The target is an acyl-CoA thioesterase from Bacillaceae.

Target sequence: MKGIDYIQDWESWRRGFHFYTTVEVRFSEVDPFNHLNNTIPFVYFEDARIRLFKELGFMQEWNKPDSKTIPVVADLQCNYLEQVLFDETLKIFVKIAYIGTTSIDLHYLAENSEENPVLVGRGRIVHIDKHKGAPEKWTVSMVDRMKNMQK

Starting minibinder sequence: MDLFPVFLEKLESIAYRLLKLVFDDPDPEFDDIEAYYDPKEEAYTAIFESDKFSVEVQYDLGGNLKIIIRRFRKV

This is the structural model for those sequences.
Amino acid sequence: MKGIDYIQDWESWRRGFHFYTTVEVRFSEVDPFNHLNNTIPFVYFEDARIRLFKELGFMQEWNKPDSKTIPVVADLQCNYLEQVLFDETLKIFVKIAYIGTTSIDLHYLAENSEENPVLVGRGRIVHIDKHKGAPEKWTVSMVDRMKNMQK
Amino acid sequence: MDLFPVFLEKLESIAYRLLKLVFDDPDPEFDDIEAYYDPKEEAYTAIFESDKFSVEVQYDLGGNLKIIIRRFRKV
């Protein structure tokens, strides 16, 4: 495995993934040579991230009319390891790799049906006060929920 | 990998679509485009910048691709 700077030890990093979604690669998502379009992994990562937030109870809170905060994606990265074909089934794993005061780092791993890694990625999410547009601390409840998900 | 004008136009289209689809930028306009070989990373690099985002695409000598999108903090 070629060195990827946010992955220190592949085996321990991989063992930390528990939460995932499943996608089936659609015909519209591949190019004429039956290879996954390079933009689509970011859509898969987004879907997995939203489902993780829903599992944590954050989307229900952020969808409320009186919510004062929103999550903002500060960066997002994808490393393409293997070609992905039409009609493959992928597990899209996501984990909370680091919990900061006003942000978190999410890591992603996509595996095909043979459990081979095909994509990895990362992204930083910043908790933002909607009115001020400035970073906002995670609440104690949010931090507790995120730490419990890391177990 | 070769970073000639036709290839860069394709990469710009990918960057444009990513900003629209993932970051909800309705009409990204890149006002700075750089392409070069990075000897430290041993990779060909293309960087597309708008007023809100940068999109970096790298191909290393082994043909491995990575794409990095960053939001500028002023947004």

Every structure and outcome here comes from a prediction model, and no binding has been measured.

The first variant is Phe23Leu + Asp60Asn. In the binder, Phe23 sits on helix 1 against the target's Val73, while Asp60, on strand 3, makes no lasting contact. The variant scores level with the parent sequence, the best design so far, which stays in place. Neither new residue holds on to the target, so the contact with Val73 appears dispensable here.

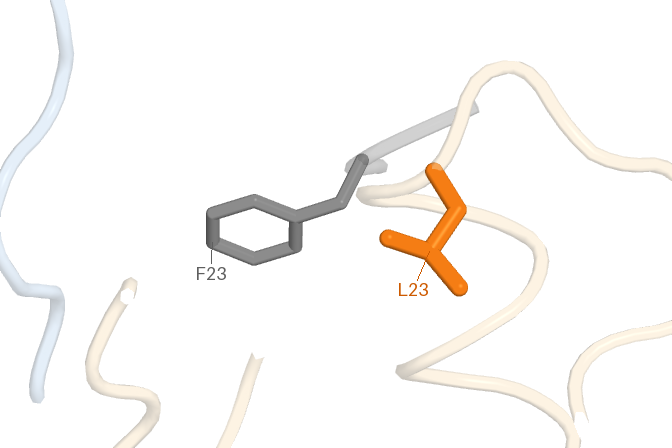
Phe23Leu, with the old binder overlaid on the new pose and no target residue near enough to draw; close-ups show old side chains in gray, new ones in orange and target residues in blue. In every panel, a dashed line is a polar contact in that particular model; a bond that most other predictions lack is treated as absent in the text.

Asn64Asp + Leu65Trp changes the start of the binder's strand 4. Asn64 grazes the target's Tyr80, and Leu65 lies against Asn38 and Tyr80, sharing a backbone hydrogen bond with the latter. The pair scores about the same as the parent and is dropped. Asp64 brushes Tyr80 and Leu81, and Trp65 repeats the leucine's contacts, suggesting room for a large ring but little use for it.

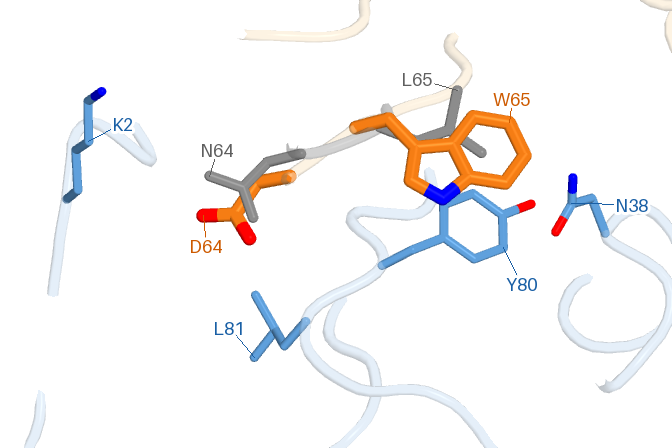
Asn64Asp + Leu65Trp with target Lys2, Asn38, Tyr80 and Leu81.

Next along the strand comes Lys66Arg, where the lysine rests on the target's Asn79. Again the variant scores on a par with the parent. Arginine reaches Gln77 as well, but wider contact from another positive side chain brings no evident benefit.

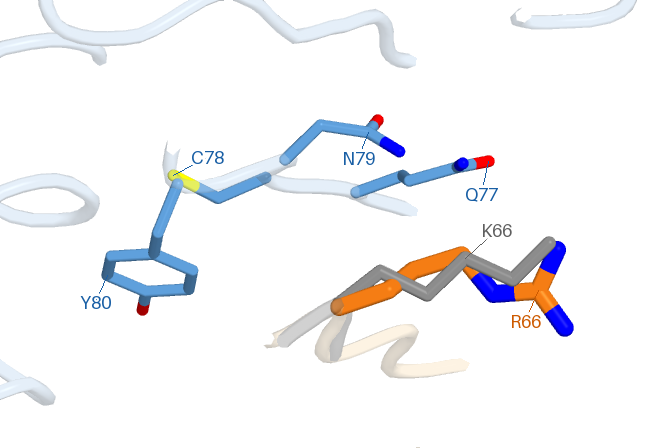
Lys66Arg with target Gln77, Cys78, Asn79 and Tyr80.

Leu18Phe + Ile67Leu alters two hydrophobic residues that meet at the target's Phe42. Leu18, on helix 1, also touches Thr39, while Ile67 touches Tyr80 and makes a backbone hydrogen bond to Cys78. This variant scores far below the parent, and the model cannot place it confidently. Crowding around Phe42 is plausible, though either change could be responsible.

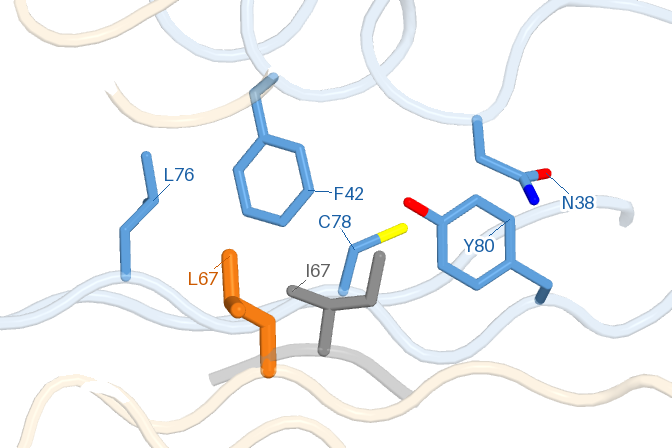
Ile67Leu overlaid on the earlier design's pose, with target Asn38, Phe42, Leu76, Cys78 and Tyr80.

In Ile14Lys + Arg17Tyr, both original helix residues only skim the target's Thr39. The result is essentially a tie, and the parent stays. Lys14 hydrogen-bonds to the target's Asn37 and Asn38, Tyr17 settles on Thr39, and the binder's Leu21 picks up Val43. The contacts do not explain why these additions bring no gain.

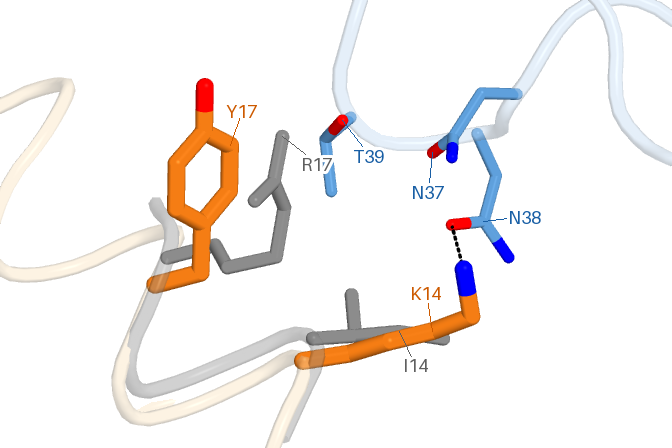
Ile14Lys + Arg17Tyr with target Asn37, Asn38 and Thr39.

Ile14Glu + Lys66Glu replaces the isoleucine that skims target Thr39 and the lysine that rests on Asn79. It scores above the parent, and both changes are carried forward. Glu14 hydrogen-bonds to Asn38 and lies against it and Thr39; Glu66 hydrogen-bonds to Asn79 and also contacts Gln77. Carboxylates are good acceptors for asparagine amides, which may explain the gain, although the two contributions cannot be separated.

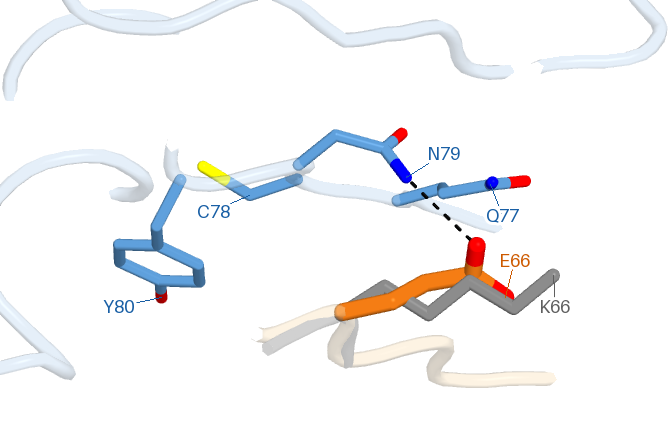
Lys66Glu with target Gln77, Cys78, Asn79 and Tyr80.

Val75Ser changes the binder's C-terminal residue, which has no persistent contact with the target. The variant scores even with the parent and is not kept. Serine makes no lasting contact either, as one would expect of a loose tail.

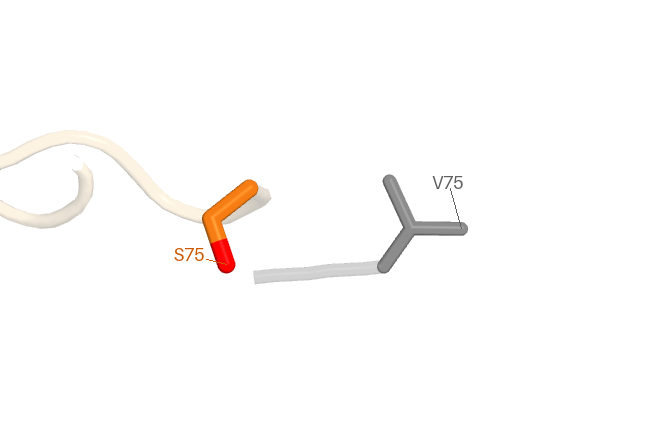
Val75Ser, with the old binder overlaid on the new pose and no target residue near enough to draw.

Ile69Val removes one carbon from a strand 4 residue that leans on the target's Phe42 and pairs its backbone with Leu76. This scores above the parent and becomes the new parent sequence. Valine keeps the backbone hydrogen bond but loses the Phe42 contact. Perhaps a smaller side chain, still hydrophobic and well suited to a strand, lets the two proteins settle together more comfortably.

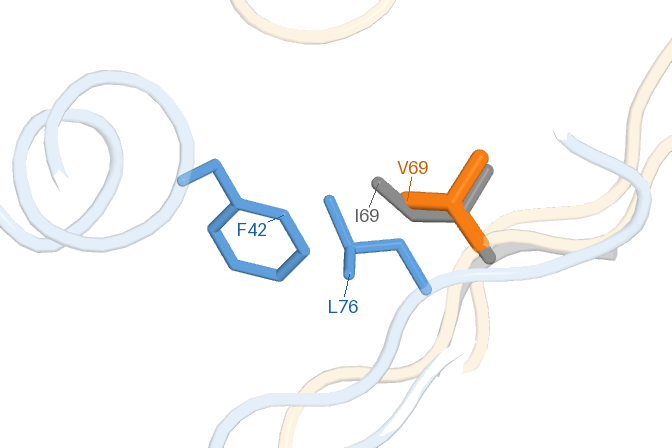
Ile69Val with target Phe42 and Leu76.

Phe23Met + Leu65Met follows. The binder's Phe23 now touches target Val73 and Leu76, and Leu65 still lies on Asn38 and Tyr80. Scoring neither above nor below the parent, the pair is set aside. Met23 keeps only Val73 and Met65 preserves the leucine's contacts; elsewhere, the binder's Val22 gains Leu76 and its Arg70 loses Asp75. Both positions seem to accept various hydrophobic shapes.

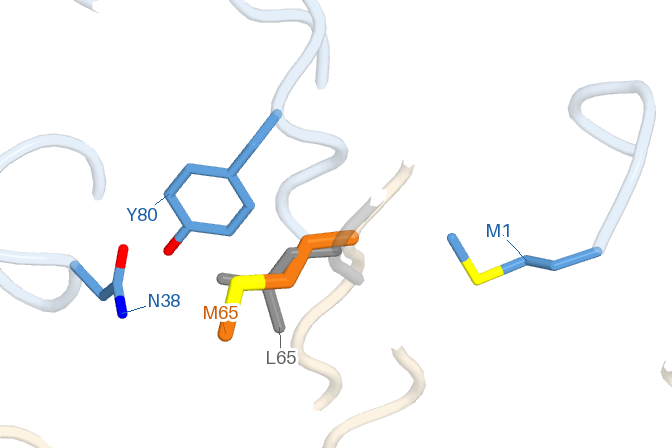
Leu65Met with target Met1, Asn38 and Tyr80.

Lys10Leu + Glu14Leu makes helix 1 more hydrophobic beside the target's Asn38, which Lys10 just reaches and Glu14 hydrogen-bonds. The variant scores below the parent. Leu10 makes no stable contact, Leu14 touches Asn38 without bonding to it, and the binder's Phe23 slips off Val73. The lost hydrogen bond is a likely cause, though the change at position 10 may contribute.

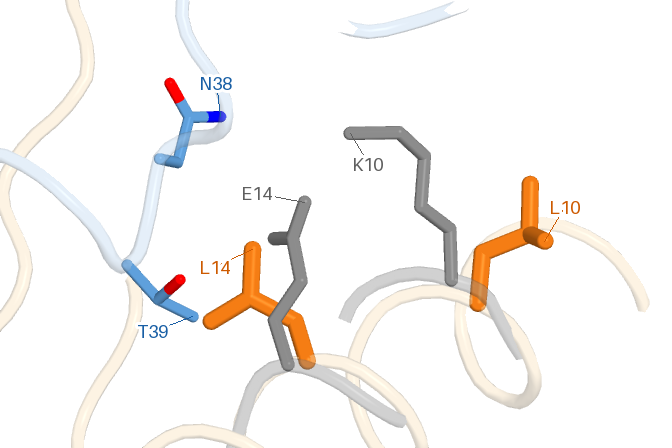
Lys10Leu + Glu14Leu with target Asn38 and Thr39.

Leu65Met + Ile67Thr changes the two strand residues lying on the target's Tyr80, with Leu65 also on Asn38 and Ile67 on Phe42. This one scores below the parent too. Both positions keep their contacts and Thr67 adds a hydrogen bond to Tyr80, while the binder's Leu18 loses Thr39. Since Met65 was tolerated earlier, suspicion falls on threonine, which is small and polar for a place between two aromatic rings.

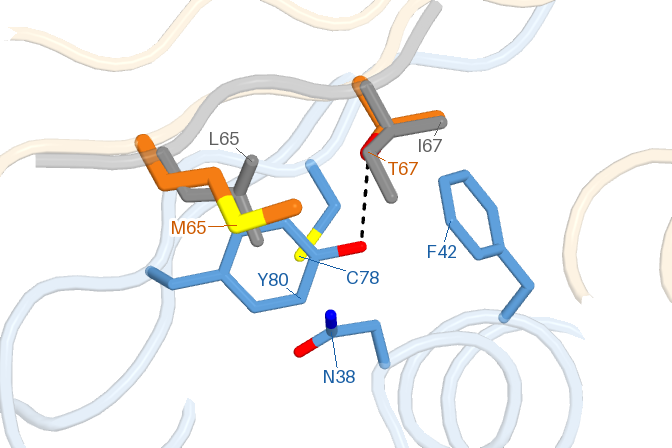
Leu65Met + Ile67Thr with target Asn38, Phe42, Cys78 and Tyr80.

Val22Arg + Ile67Tyr involves two binder residues in contact with the target's Phe42, one from the helix and one from the strand. It scores far below the parent, with no reliable bound arrangement. A charge beside this hydrophobic patch could be costly, as could a bulky ring within it, and the variant cannot distinguish them.

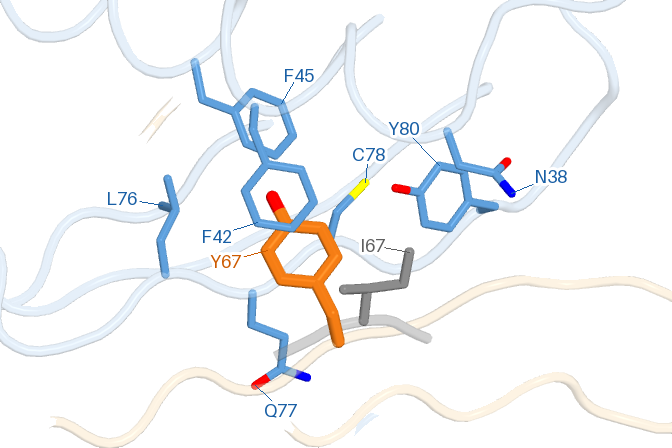
Ile67Tyr overlaid on the earlier design's pose, with target Asn38, Phe42, Phe45, Leu76, Gln77, Cys78 and Tyr80.

With Leu18Ser + Ile68Thr, hydroxyl-bearing residues replace the leucine on target Thr39 and Phe42 and the isoleucine on Gln77. The pair scores below the parent. Ser18 retains only Phe42, and Thr68 still touches Gln77. Nearby, the binder's Leu21 gains Thr39 and Val43, and Val22 takes over Leu76 from Phe23. The helix may be shifting to fill the space left by Leu18, though a cost from Thr68 cannot be excluded.

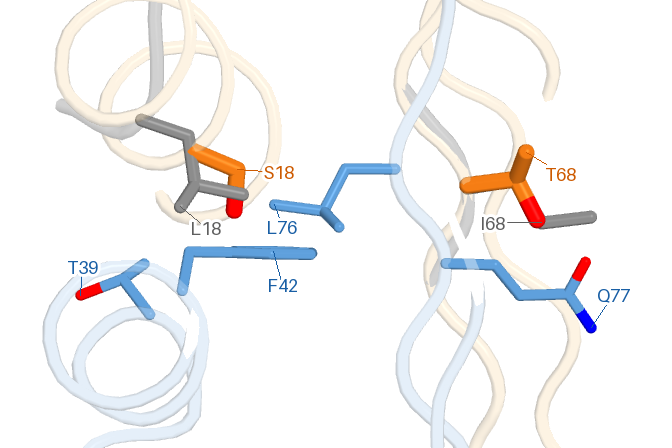
Leu18Ser + Ile68Thr with target Thr39, Phe42, Leu76 and Gln77.

Glu14Asp + Ile67Leu shortens the acid bonded to target Asn38 and reshapes the side chain against Phe42 and Tyr80. It scores roughly level with the parent, which is retained. Asp14 keeps the hydrogen bond with less packing, Leu67 keeps all the isoleucine's contacts, and the binder's Leu65 loses Asn38. Leucine's acceptance here points to Phe18 as the problem in Leu18Phe + Ile67Leu, although the parent has changed since then.

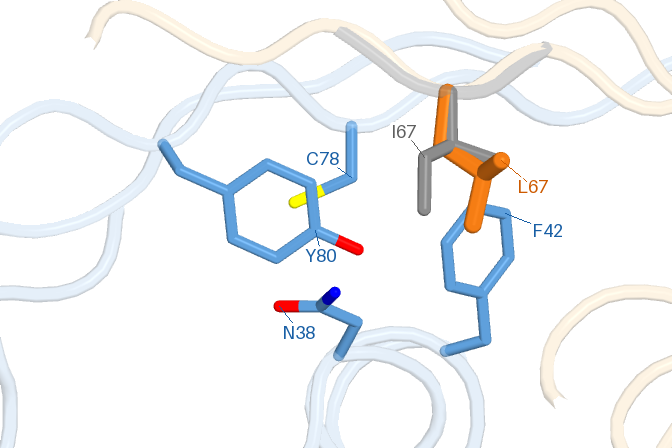
Ile67Leu with target Asn38, Phe42, Cys78 and Tyr80.

Val69Asp changes the binder residue whose backbone pairs with the target's Leu76. The variant scores far below the parent, and its placement on the target is uncertain. Aspartate is a poor strand former, and its charge would probably be shielded from water beside Phe42 and Leu76.

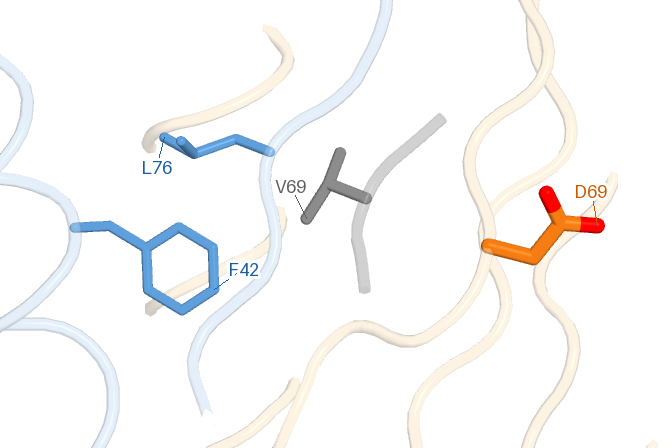
Val69Asp overlaid on the earlier design's pose, with target Phe42 and Leu76.

Glu14Pro + Arg71Gln acts on both ends of the interface. Glu14 bonds to target Asn38; Arg71 lies along Val72 and Ala74 and hydrogen-bonds to the backbones of Val73 and Ala74. The combination scores far below the parent. Pro14 merely grazes Thr39, Gln71 keeps both hydrogen bonds but loses the packing, and the binder's Phe23 leaves Leu76. Proline may also distort the helix, so the loss could come from either end.

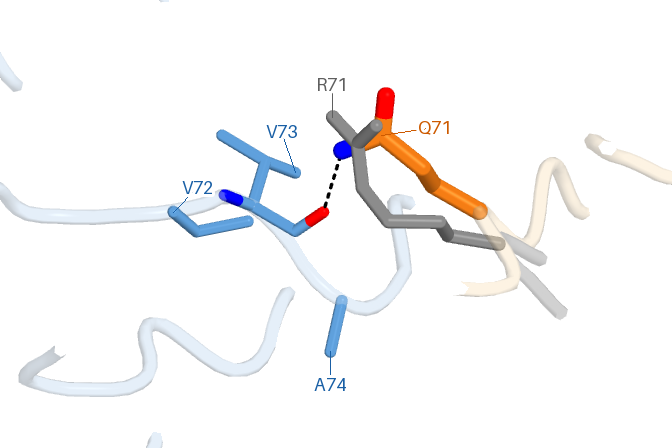
Arg71Gln with target Val72, Val73 and Ala74.

Val69Lys puts a positive charge on the binder residue paired with target Leu76. It scores far below the parent, and the model finds no convincing complex. With both charges faring badly and valine preferred to isoleucine, the site seems to call for a compact nonpolar side chain.

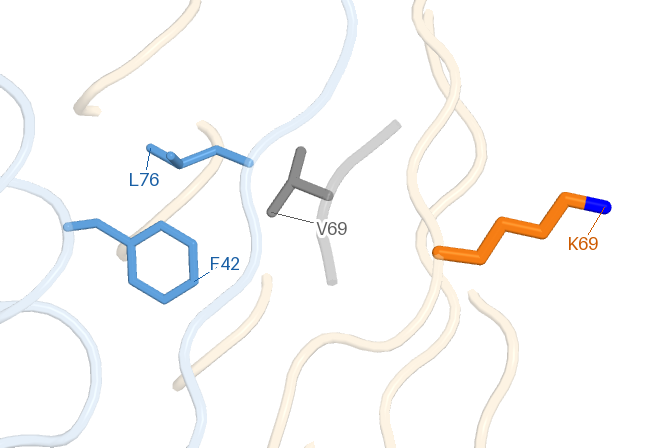
Val69Lys overlaid on the earlier design's pose, with target Phe42 and Leu76.

Ile67Val trims one carbon from the binder side chain against target Phe42 and Tyr80. The variant scores far below the parent. Valine keeps both contacts and the backbone bond to Cys78, so the contacts do not account for the drop. It may underfill a space that isoleucine and leucine occupy well; threonine, similar in size, perhaps lost less because of its extra hydrogen bond.

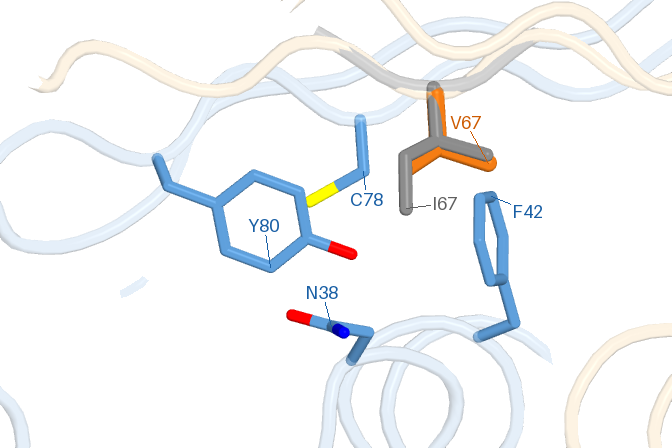
Ile67Val with target Asn38, Phe42, Cys78 and Tyr80.

Leu21Ile + Val75Ser changes a helix 1 residue and the tail, neither in regular contact with the target. It scores above the parent, and both changes are kept. Ile21 sits on the target's Val43, while Ser75 remains free. The binder's Val22 and Val69 gain Leu76, as Phe23 loses it and Leu65 loses Asn38. Val75Ser alone made no difference in an earlier parent, so Ile21 is the likelier source, perhaps by seating the helix better.

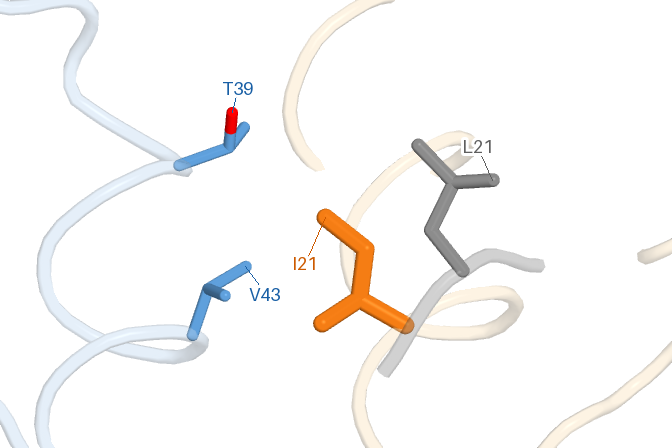
Leu21Ile with target Thr39 and Val43.

That variant is the best of the run. It carries Ile14Glu + Leu21Ile + Lys66Glu + Ile69Val + Val75Ser and scores far above the starting design, with a confidently predicted interface.

Final minibinder sequence: MDLFPVFLEKLESEAYRLLKIVFDDPDPEFDDIEAYYDPKEEAYTAIFESDKFSVEVQYDLGGNLEIIVRRFRKS

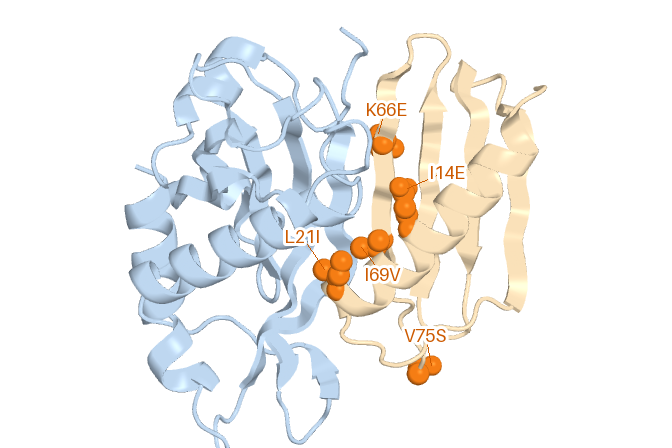
The whole final complex, with the target in pale blue, the binder in pale orange and side chains that differ from the start as orange spheres.

The predictions favor a binder that pairs a strand with the target's Ala74, Leu76, Cys78 and Tyr80, through binder positions 71, 69, 67 and 65, and lays a helix over the target's Thr39, Phe42 and Val43. Around Phe42, they favor hydrophobic side chains of closely matched size: isoleucine or leucine at binder position 67, valine at 69 and, on the less direct evidence of paired changes, leucine at 18, isoleucine at 21 and valine at 22.

At the polar margins, the favored design has acids at binder positions 14 and 66, bonding to the target's Asn38 and to Gln77 and Asn79, and it retains Arg71 against Val72 and Ala74. Binder positions 23, 65 and 75 are forgiving. The clearest things to avoid are a charge at 69 and a smaller side chain at 67; bulky rings at 18 or 67, serine at 18, arginine at 22, leucine or proline at 14 and glutamine at 71 are suspect from variants with two changes. Added contacts alone often bring no predicted gain, while a single carbon beside Phe42 can matter greatly.